User: A binder has to cover exposed hydrocarbon while accommodating the charged groups around it. How does that problem look on this YfiR family protein from Alkalimarinus?

Target: MQARSENEIKAVYLYNFIKFITWPQESASENINICIYGDNPFGAQTEKLSTLKARNRPLQIIYPDKTDRPDCSVVFISPSEEKFADELLNRINDHPVLTVSDIENFTNKGGVIGFIKLGNVVKFDINLKKARASNIQISSKLLELANQVIQ

Starting minibinder, 72 residues: DIFEELFELFKKFAKSAKNPDDFFEAFFLQADIFQDLLSENGDSPDFEDGDDFEKYLDKFIDIFWDFIKENQ

In silico complex, binder last:
Amino acid sequence: MQARSENEIKAVYLYNFIKFITWPQESASENINICIYGDNPFGAQTEKLSTLKARNRPLQIIYPDKTDRPDCSVVFISPSEEKFADELLNRINDHPVLTVSDIENFTNKGGVIGFIKLGNVVKFDINLKKARASNIQISSKLLELANQVIQ
Amino acid sequence: DIFEELFELFKKFAKSAKNPDDFFEAFFLQADIFQDLLSENGDSPDFEDGDDFEKYLDKFIDIFWDFIKENQ
């Protein structure tokens, strides 16, 4: 029960992150592809996300296996894939992909946004250095709300 | 009831937001406050920790999704 509520708030945060991120050379005619590697933690919220638009672009949820290389704007790495995370981050390298995870110390591992908990409260850290290297722009409004920002 | 007051205040923000960016910023701030209040009041004699926490969080989340759906 507590994990379900936590995952619901994380899905809301994921949608909000997309609103505050600018990718290079966006096209309004293209989907924003959200790729979830590993176990899907968002449950029913995934269906809600797939019916919505963000940045005037439709959202599409993709569940790639480890060998797939889809065109992703957002990559969520489930904690079930912690051992795969380093390989995936290396594969993404400096491509303009928003990487998100609840994996411990995710932003220190080169991920862009990592979920954390302070007590029972879900918060997030941002690796702005990695975002800049990937040509992803993050609104100063989102940076002000982050728990920690790696510059 | 502090949760009902916060809930109604957030609904007013959702209805009065002049643009989506203002709503999203307000949502992040309210989400932090709301989660803190739920965590702090989980031990209250008037608050059933598991069921009440999930009930109020679900209501808060539903306001967000309703706003997004209305502003597509």

Model: The target offers nonpolar and aromatic side chains, including I9, V12, Y13, Y15, F20 and L145, among charges such as R4, E8, K19 and K141. The binder meets them with its second and third helices. All structures and binding effects here are inferred by computation, not observed. Each swap changes a binder residue in the running best, initially your starting design.

User: After F24→M + I61→V, how well does this binder bind?

Model: Probably about as well as before, so neither swap stays. In helix 2, M24 keeps phenylalanine's contacts with target Y15, N16, K19 and F20. In helix 3, V61 still meets target E8 but trades I9 for V12. Both positions seem to tolerate a somewhat smaller nonpolar group.

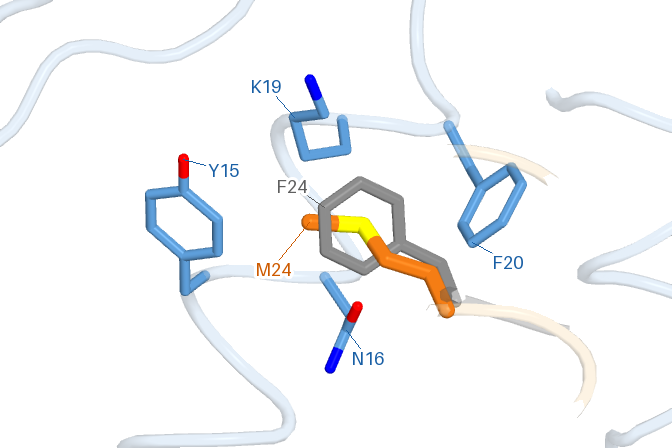
F24→M, with the old side chain gray, the new one orange, and target Y15, N16, K19 and F20 blue. Only one of the repeated predictions is pictured each time, with dashes for its possible hydrogen bonds; the text counts only contacts that most of the models share.

User: True or false: F28→W + W65→L strengthens binding.

Model: False; predicted binding gets far weaker, and the pair is dropped. F28 in helix 2 lies against target Y13, F17, F124 and L145. W65 in helix 3 covers target V12, Y15, L49 and L52 and hydrogen-bonds to Q45. The variant cannot be placed reliably, so crowding at 28 and lost burial at 65 are only possibilities.

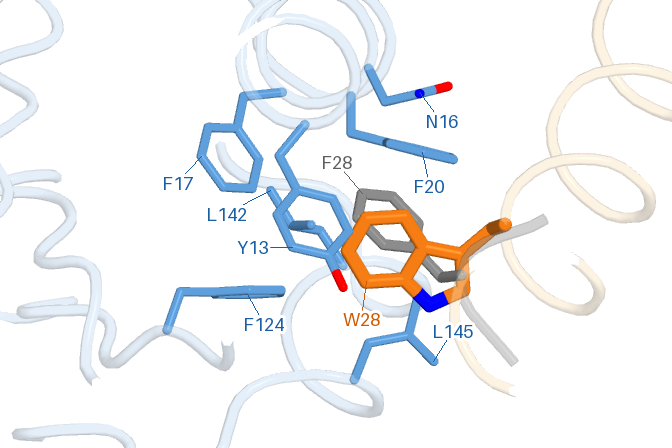
F28→W amid target Y13, F17, F124 and L145.

User: Tell me if F53→M + D58→E + D62→E compromises binding.

Model: No, binding is predicted to be intact, though no better, so the running best stands. Along helix 3, position 53 leaves target S5 and position 62 loses its salt bridge to target K48. E58 gains one to target R4 while remaining near the like-charged E8. These changes may cancel.

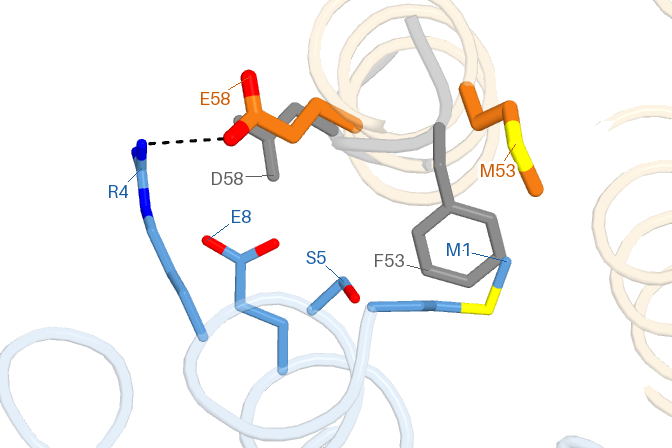
D58→E + F53→M near target M1, R4, S5 and E8.

User: How should D62→Q + W65→L + I68→M rank against the running best?

Model: Far below it in predicted binding, and it is discarded. The swaps remove the charge paired with target K48, shrink the broad ring at 65, and alter the helix 3 residue touching target Y15 and L52. No dependable bound arrangement emerges. W65→L recurs in a large loss, making it a suspect without isolating it.

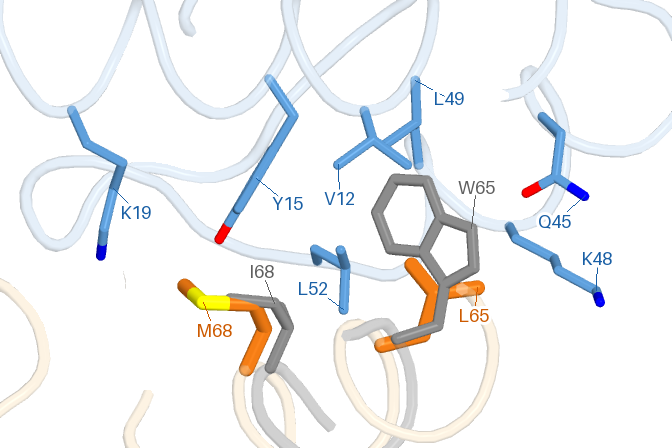
W65→L + I68→M beside target V12, Y15, Q45 and L52.

User: Is F24→M + E54→N likely to make the binder stickier?

Model: No, likely unchanged, so the start remains the running best. M24 touches target Y15, N16 and K19 but misses F20. In helix 3, N54 exchanges a salt bridge with target R4 for a hydrogen bond to S5. Binder D62 also loses target K48, suggesting neither bridge is essential.

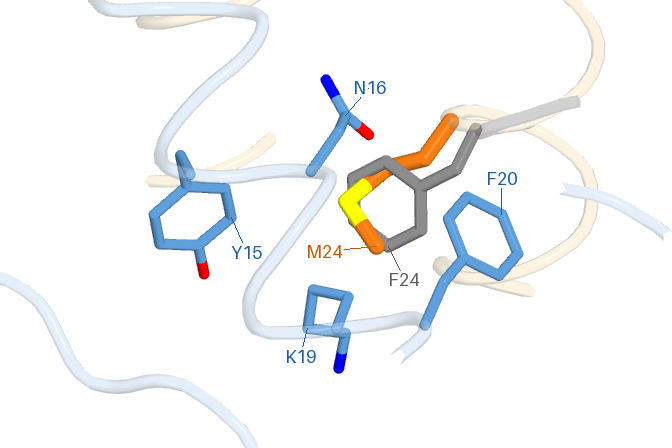
F24→M against target Y15, N16, K19 and F20.

User: Might L57→A + I61→M bind more poorly?

Model: Yes, poorer binding is expected, and neither is kept. In helix 3, L57 rests on target S5, and I61 on E8 and I9. Alanine may leave a gap, or methionine may fit less snugly, but the variant's placement is too uncertain to tell.

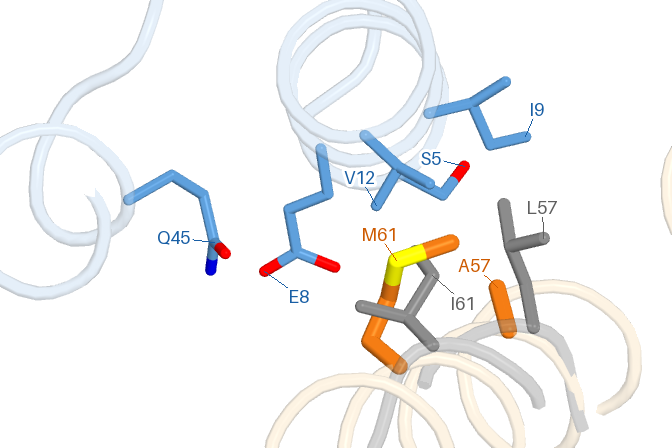
I61→M + L57→A near target S5, E8, I9 and V12.

User: After S39→T + L57→P, how well does it bind?

Model: Probably less well, so the running best holds. S39 in helix 2 hydrogen-bonds to target N120, and L57 touches target S5; their replacements' contacts are unresolved. Proline lacks the backbone hydrogen that helices rely on and could distort helix 3, though threonine may also contribute.

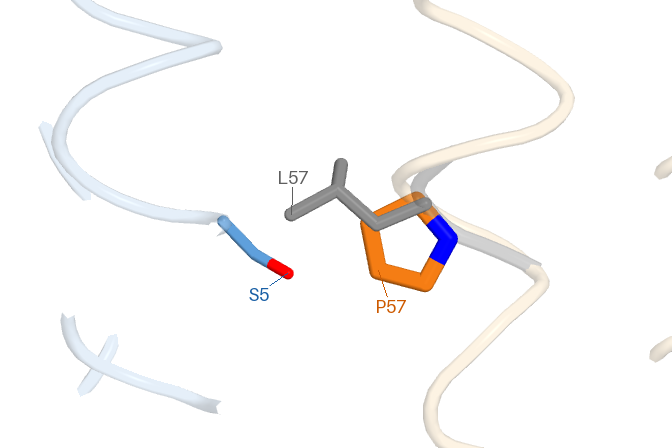
L57→P beside target S5.

User: True or false: F24→A + F28→M strengthens binding.

Model: True, predicted binding improves, and this becomes the running best. A24 retains only target K19, while M28 keeps target Y13, N16, F124 and L145 but leaves F17 and L142. Nearby, binder D21 and E25 gain salt bridges to target K19 and K141 respectively, and E25 escapes the like charge of target E144. Smaller side chains may let helix 2 settle more favorably.

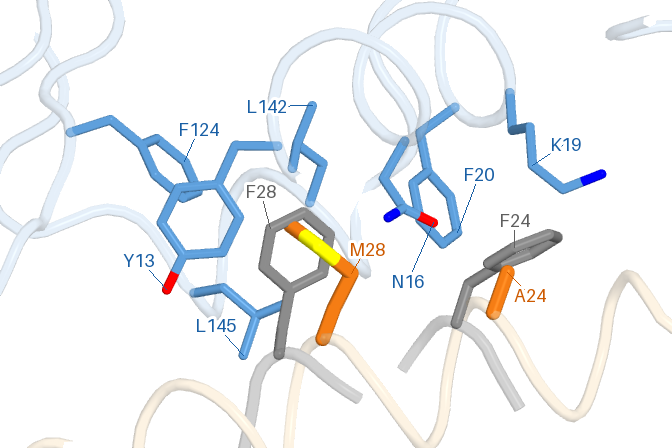
F28→M + F24→A among target Y13, N16, K19 and L145.

User: Tell me if I61→H + Q72→Y compromises binding.

Model: Yes, severely in the prediction, so both are dropped. I61 nestles against target E8, I9 and V12, while the terminal Q72 hydrogen-bonds to the backbone of target K53. Polar histidine may suit that largely greasy patch poorly, but there is no trustworthy new geometry to confirm it.

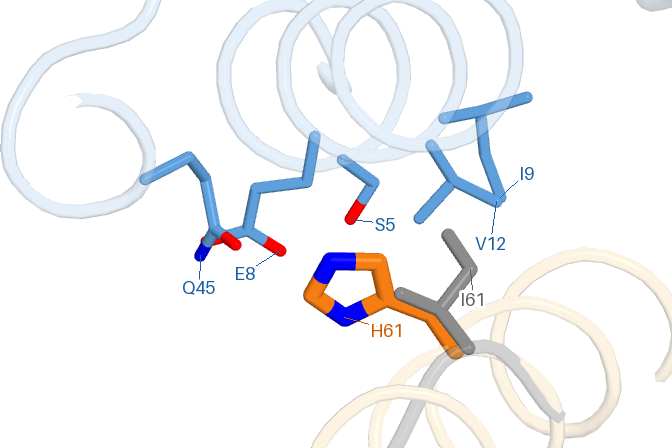
I61→H near target E8, I9 and V12.

User: How should S39→D + D58→H + I68→M rank against the running best?

Model: Above it in predicted binding, and all three carry forward. Where S39 only grazes target V121, D39 hydrogen-bonds to the side chain and backbone of N120. D58 attracts target R4 but sits near the negative E8; H58 hydrogen-bonds to both, plausibly easing repulsion. M68 keeps target Y15 and L52. The credit cannot be divided among them.

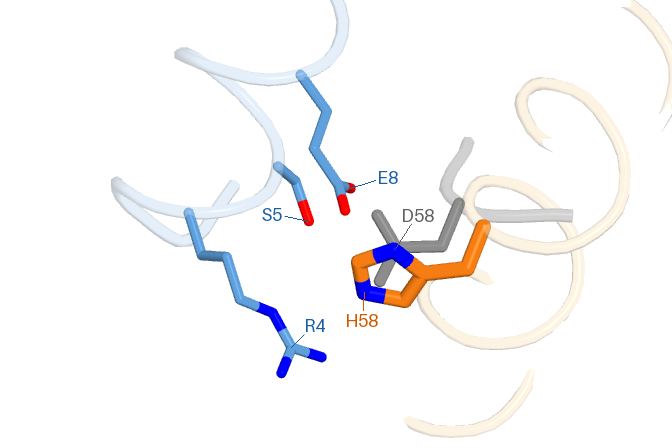
D58→H with target R4, S5 and E8.

User: Is D32→A + F64→Y likely to make it stickier?

Model: No, likely unchanged, and neither is adopted. In helix 2, A32 gives up a hydrogen bond to target Y13. In helix 3, Y64 preserves the ring's contacts with target V12, Y15 and N16 and adds a hydrogen bond to N16, perhaps compensating.

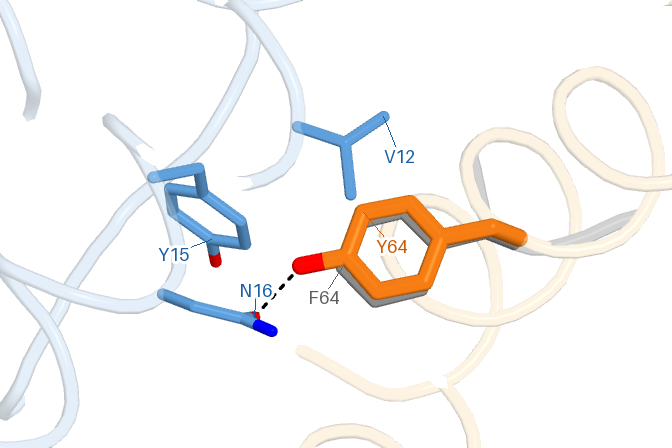
F64→Y against target V12, Y15 and N16.

User: Might D21→S + L29→F + Q72→H bind more poorly?

Model: Yes, weaker binding is expected, so the running best stays. In helix 2, S21 loses the salt bridge to target K19, while F29 keeps target L145 and adds K141. H72 forfeits hydrogen bonds to the backbone of target T51 and K53. The lost polar links may outweigh the added packing.

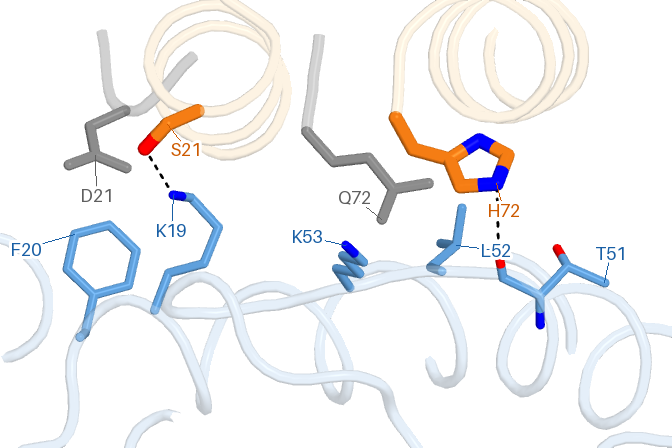
Q72→H + D21→S with target K19, T51, L52 and K53.

User: After E25→I + D36→E, how well does it bind?

Model: Probably better, making this the running best. Both swaps lie in helix 2. E25 pairs with target K141 but sits near the negative E144; I25 instead lies against target F20, K141 and L145. Hydrocarbon may suit that spot better than charge. The longer E36 also reaches target V121, which aspartate only brushes, so either swap could help.

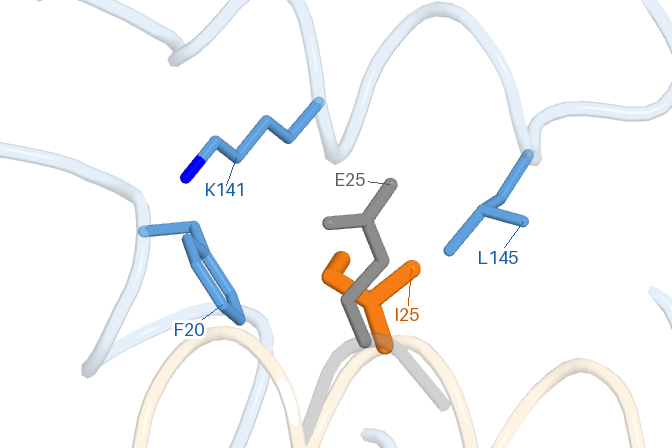
E25→I among target F20, K141 and L145.

User: True or false: L57→K + F64→H strengthens binding.

Model: False; computed binding gets weaker, and the pair is set aside. K57 keeps target S5 and I9, H64 keeps target V12 and Y15, and they add hydrogen bonds to S5 and N16 respectively. Those may not repay the cost of stripping water from polar groups. Binder D32 and Q72 also lose hydrogen bonds to target Y13 and T51.

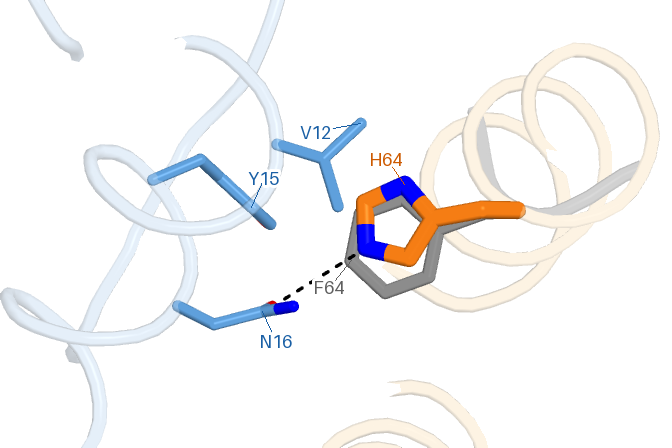
F64→H beside target V12, Y15 and N16.

User: Tell me if I61→W + Q72→W compromises binding.

Model: Yes, a large loss is predicted, and neither stays. Tryptophan may be too bulky for isoleucine's place against target E8, I9 and V12. At 72, it replaces the glutamine bonded to the backbone of target T51 and K53. The modelled complex is too uncertain to separate these explanations.

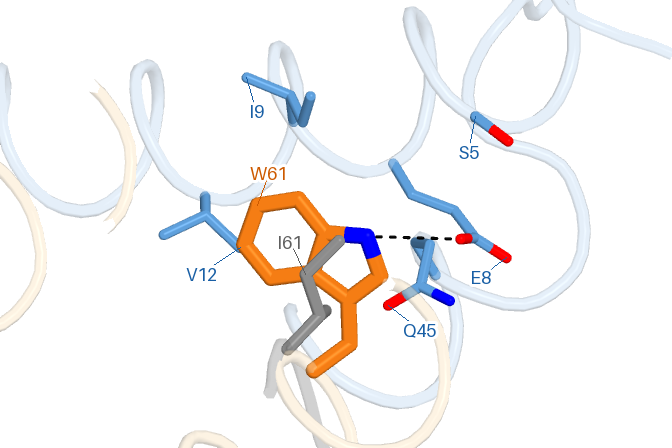
I61→W near target E8, I9 and V12.

User: How should G42→I + L57→M rank against the running best?

Model: Above it in predicted binding, so both carry forward. I42, in a loop, just brushes target N120, where glycine has no lasting contact. M57 keeps target I9 and leaves S5. These small changes hardly explain the gain, although binder D39 picks up target V121 and a hydrogen bond to the N120 backbone.

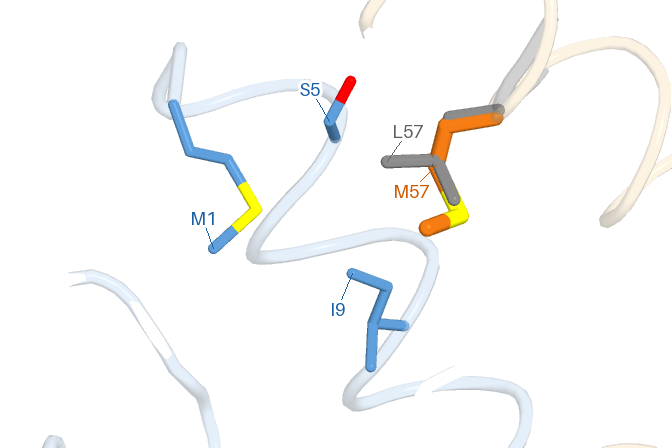
L57→M with target M1, S5 and I9.

User: Is F27→L + F64→E likely to make it stickier?

Model: No, likely less sticky, and both are dropped. F27 in helix 2 and F64 both cover target V12, with F64 extending to Y15 and N16. L27 merely skims target N16, and E64 scarcely reaches V12. Losing aromatic cover and putting charge beside hydrocarbon are both plausible costs.

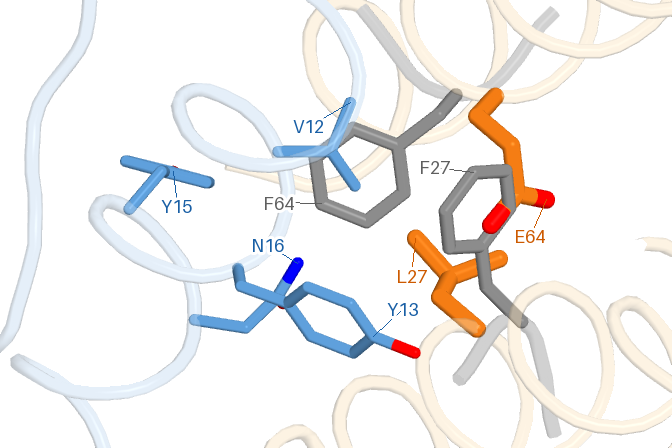
F64→E + F27→L near target V12, Y13, Y15 and N16.

User: Might A24→V + W65→S bind more poorly?

Model: Yes, far poorer binding is expected, so neither is kept. V24 retains target K19 and trades F20 for N16. S65 only grazes target K48, abandoning A11, V12, Y15, L49, L52 and the hydrogen bond to Q45. Uncovering that broad surface seems the likelier cause.

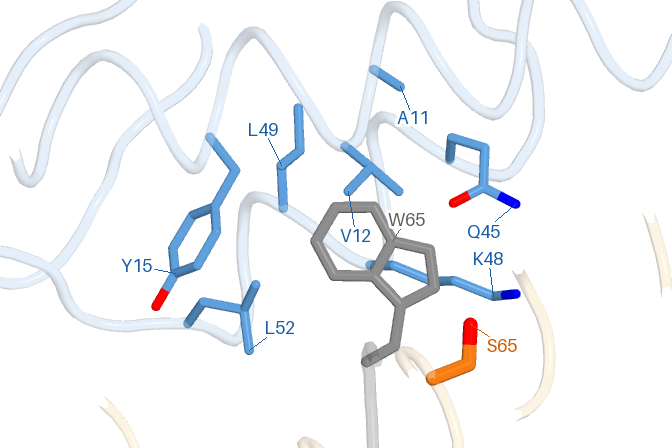
W65→S amid target V12, Y15, Q45, K48, L49 and L52.

User: Which design comes out best overall?

Model: The one carrying F24→A + E25→I + F28→M + D36→E + S39→D + G42→I + L57→M + D58→H + I68→M. Its predicted binding is far better than the start's, and its interface is modelled with confidence.

Final sequence: DIFEELFELFKKFAKSAKNPDDFAIAFMLQADIFQELLDENIDSPDFEDGDDFEKYMHKFIDIFWDFMKENQ

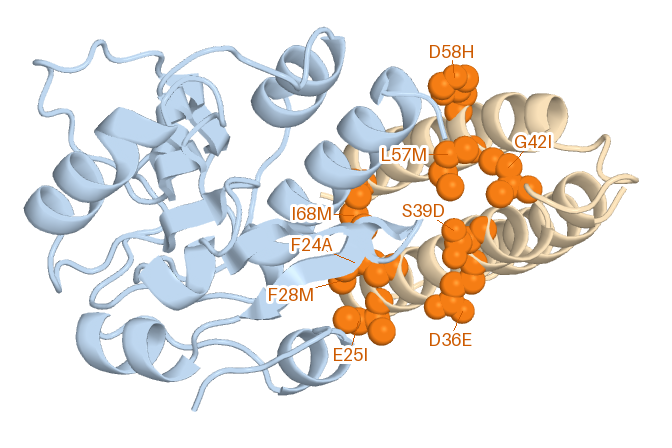
The whole final complex, with the target pale blue, the binder pale orange, and side chains that differ from the start as orange spheres.

User: What does this target want from a binder?

Model: The predictions favor a nonpolar core on helix 3: W65 spanning target V12, Y15, L49 and L52, phenylalanine or tyrosine at 64, compact isoleucine or valine at 61, and methionine or leucine at 57. On helix 2, they favor a small residue at 24 together with methionine at 28, isoleucine at 25 against target F20 and L145, and F27 retained over target V12.

Around that core, they favor matched polar partners: binder D21 with target K19, binder D39 with target N120, binder H58 with target E8, and binder Q35 and Q72 with the target backbone.

Because the swaps come in groups, each preference is an inference. The less favored designs suggest avoiding a smaller residue at 65, histidine or glutamate at 64, methionine or rings at 61, rings at 72, and alanine, proline or lysine at 57.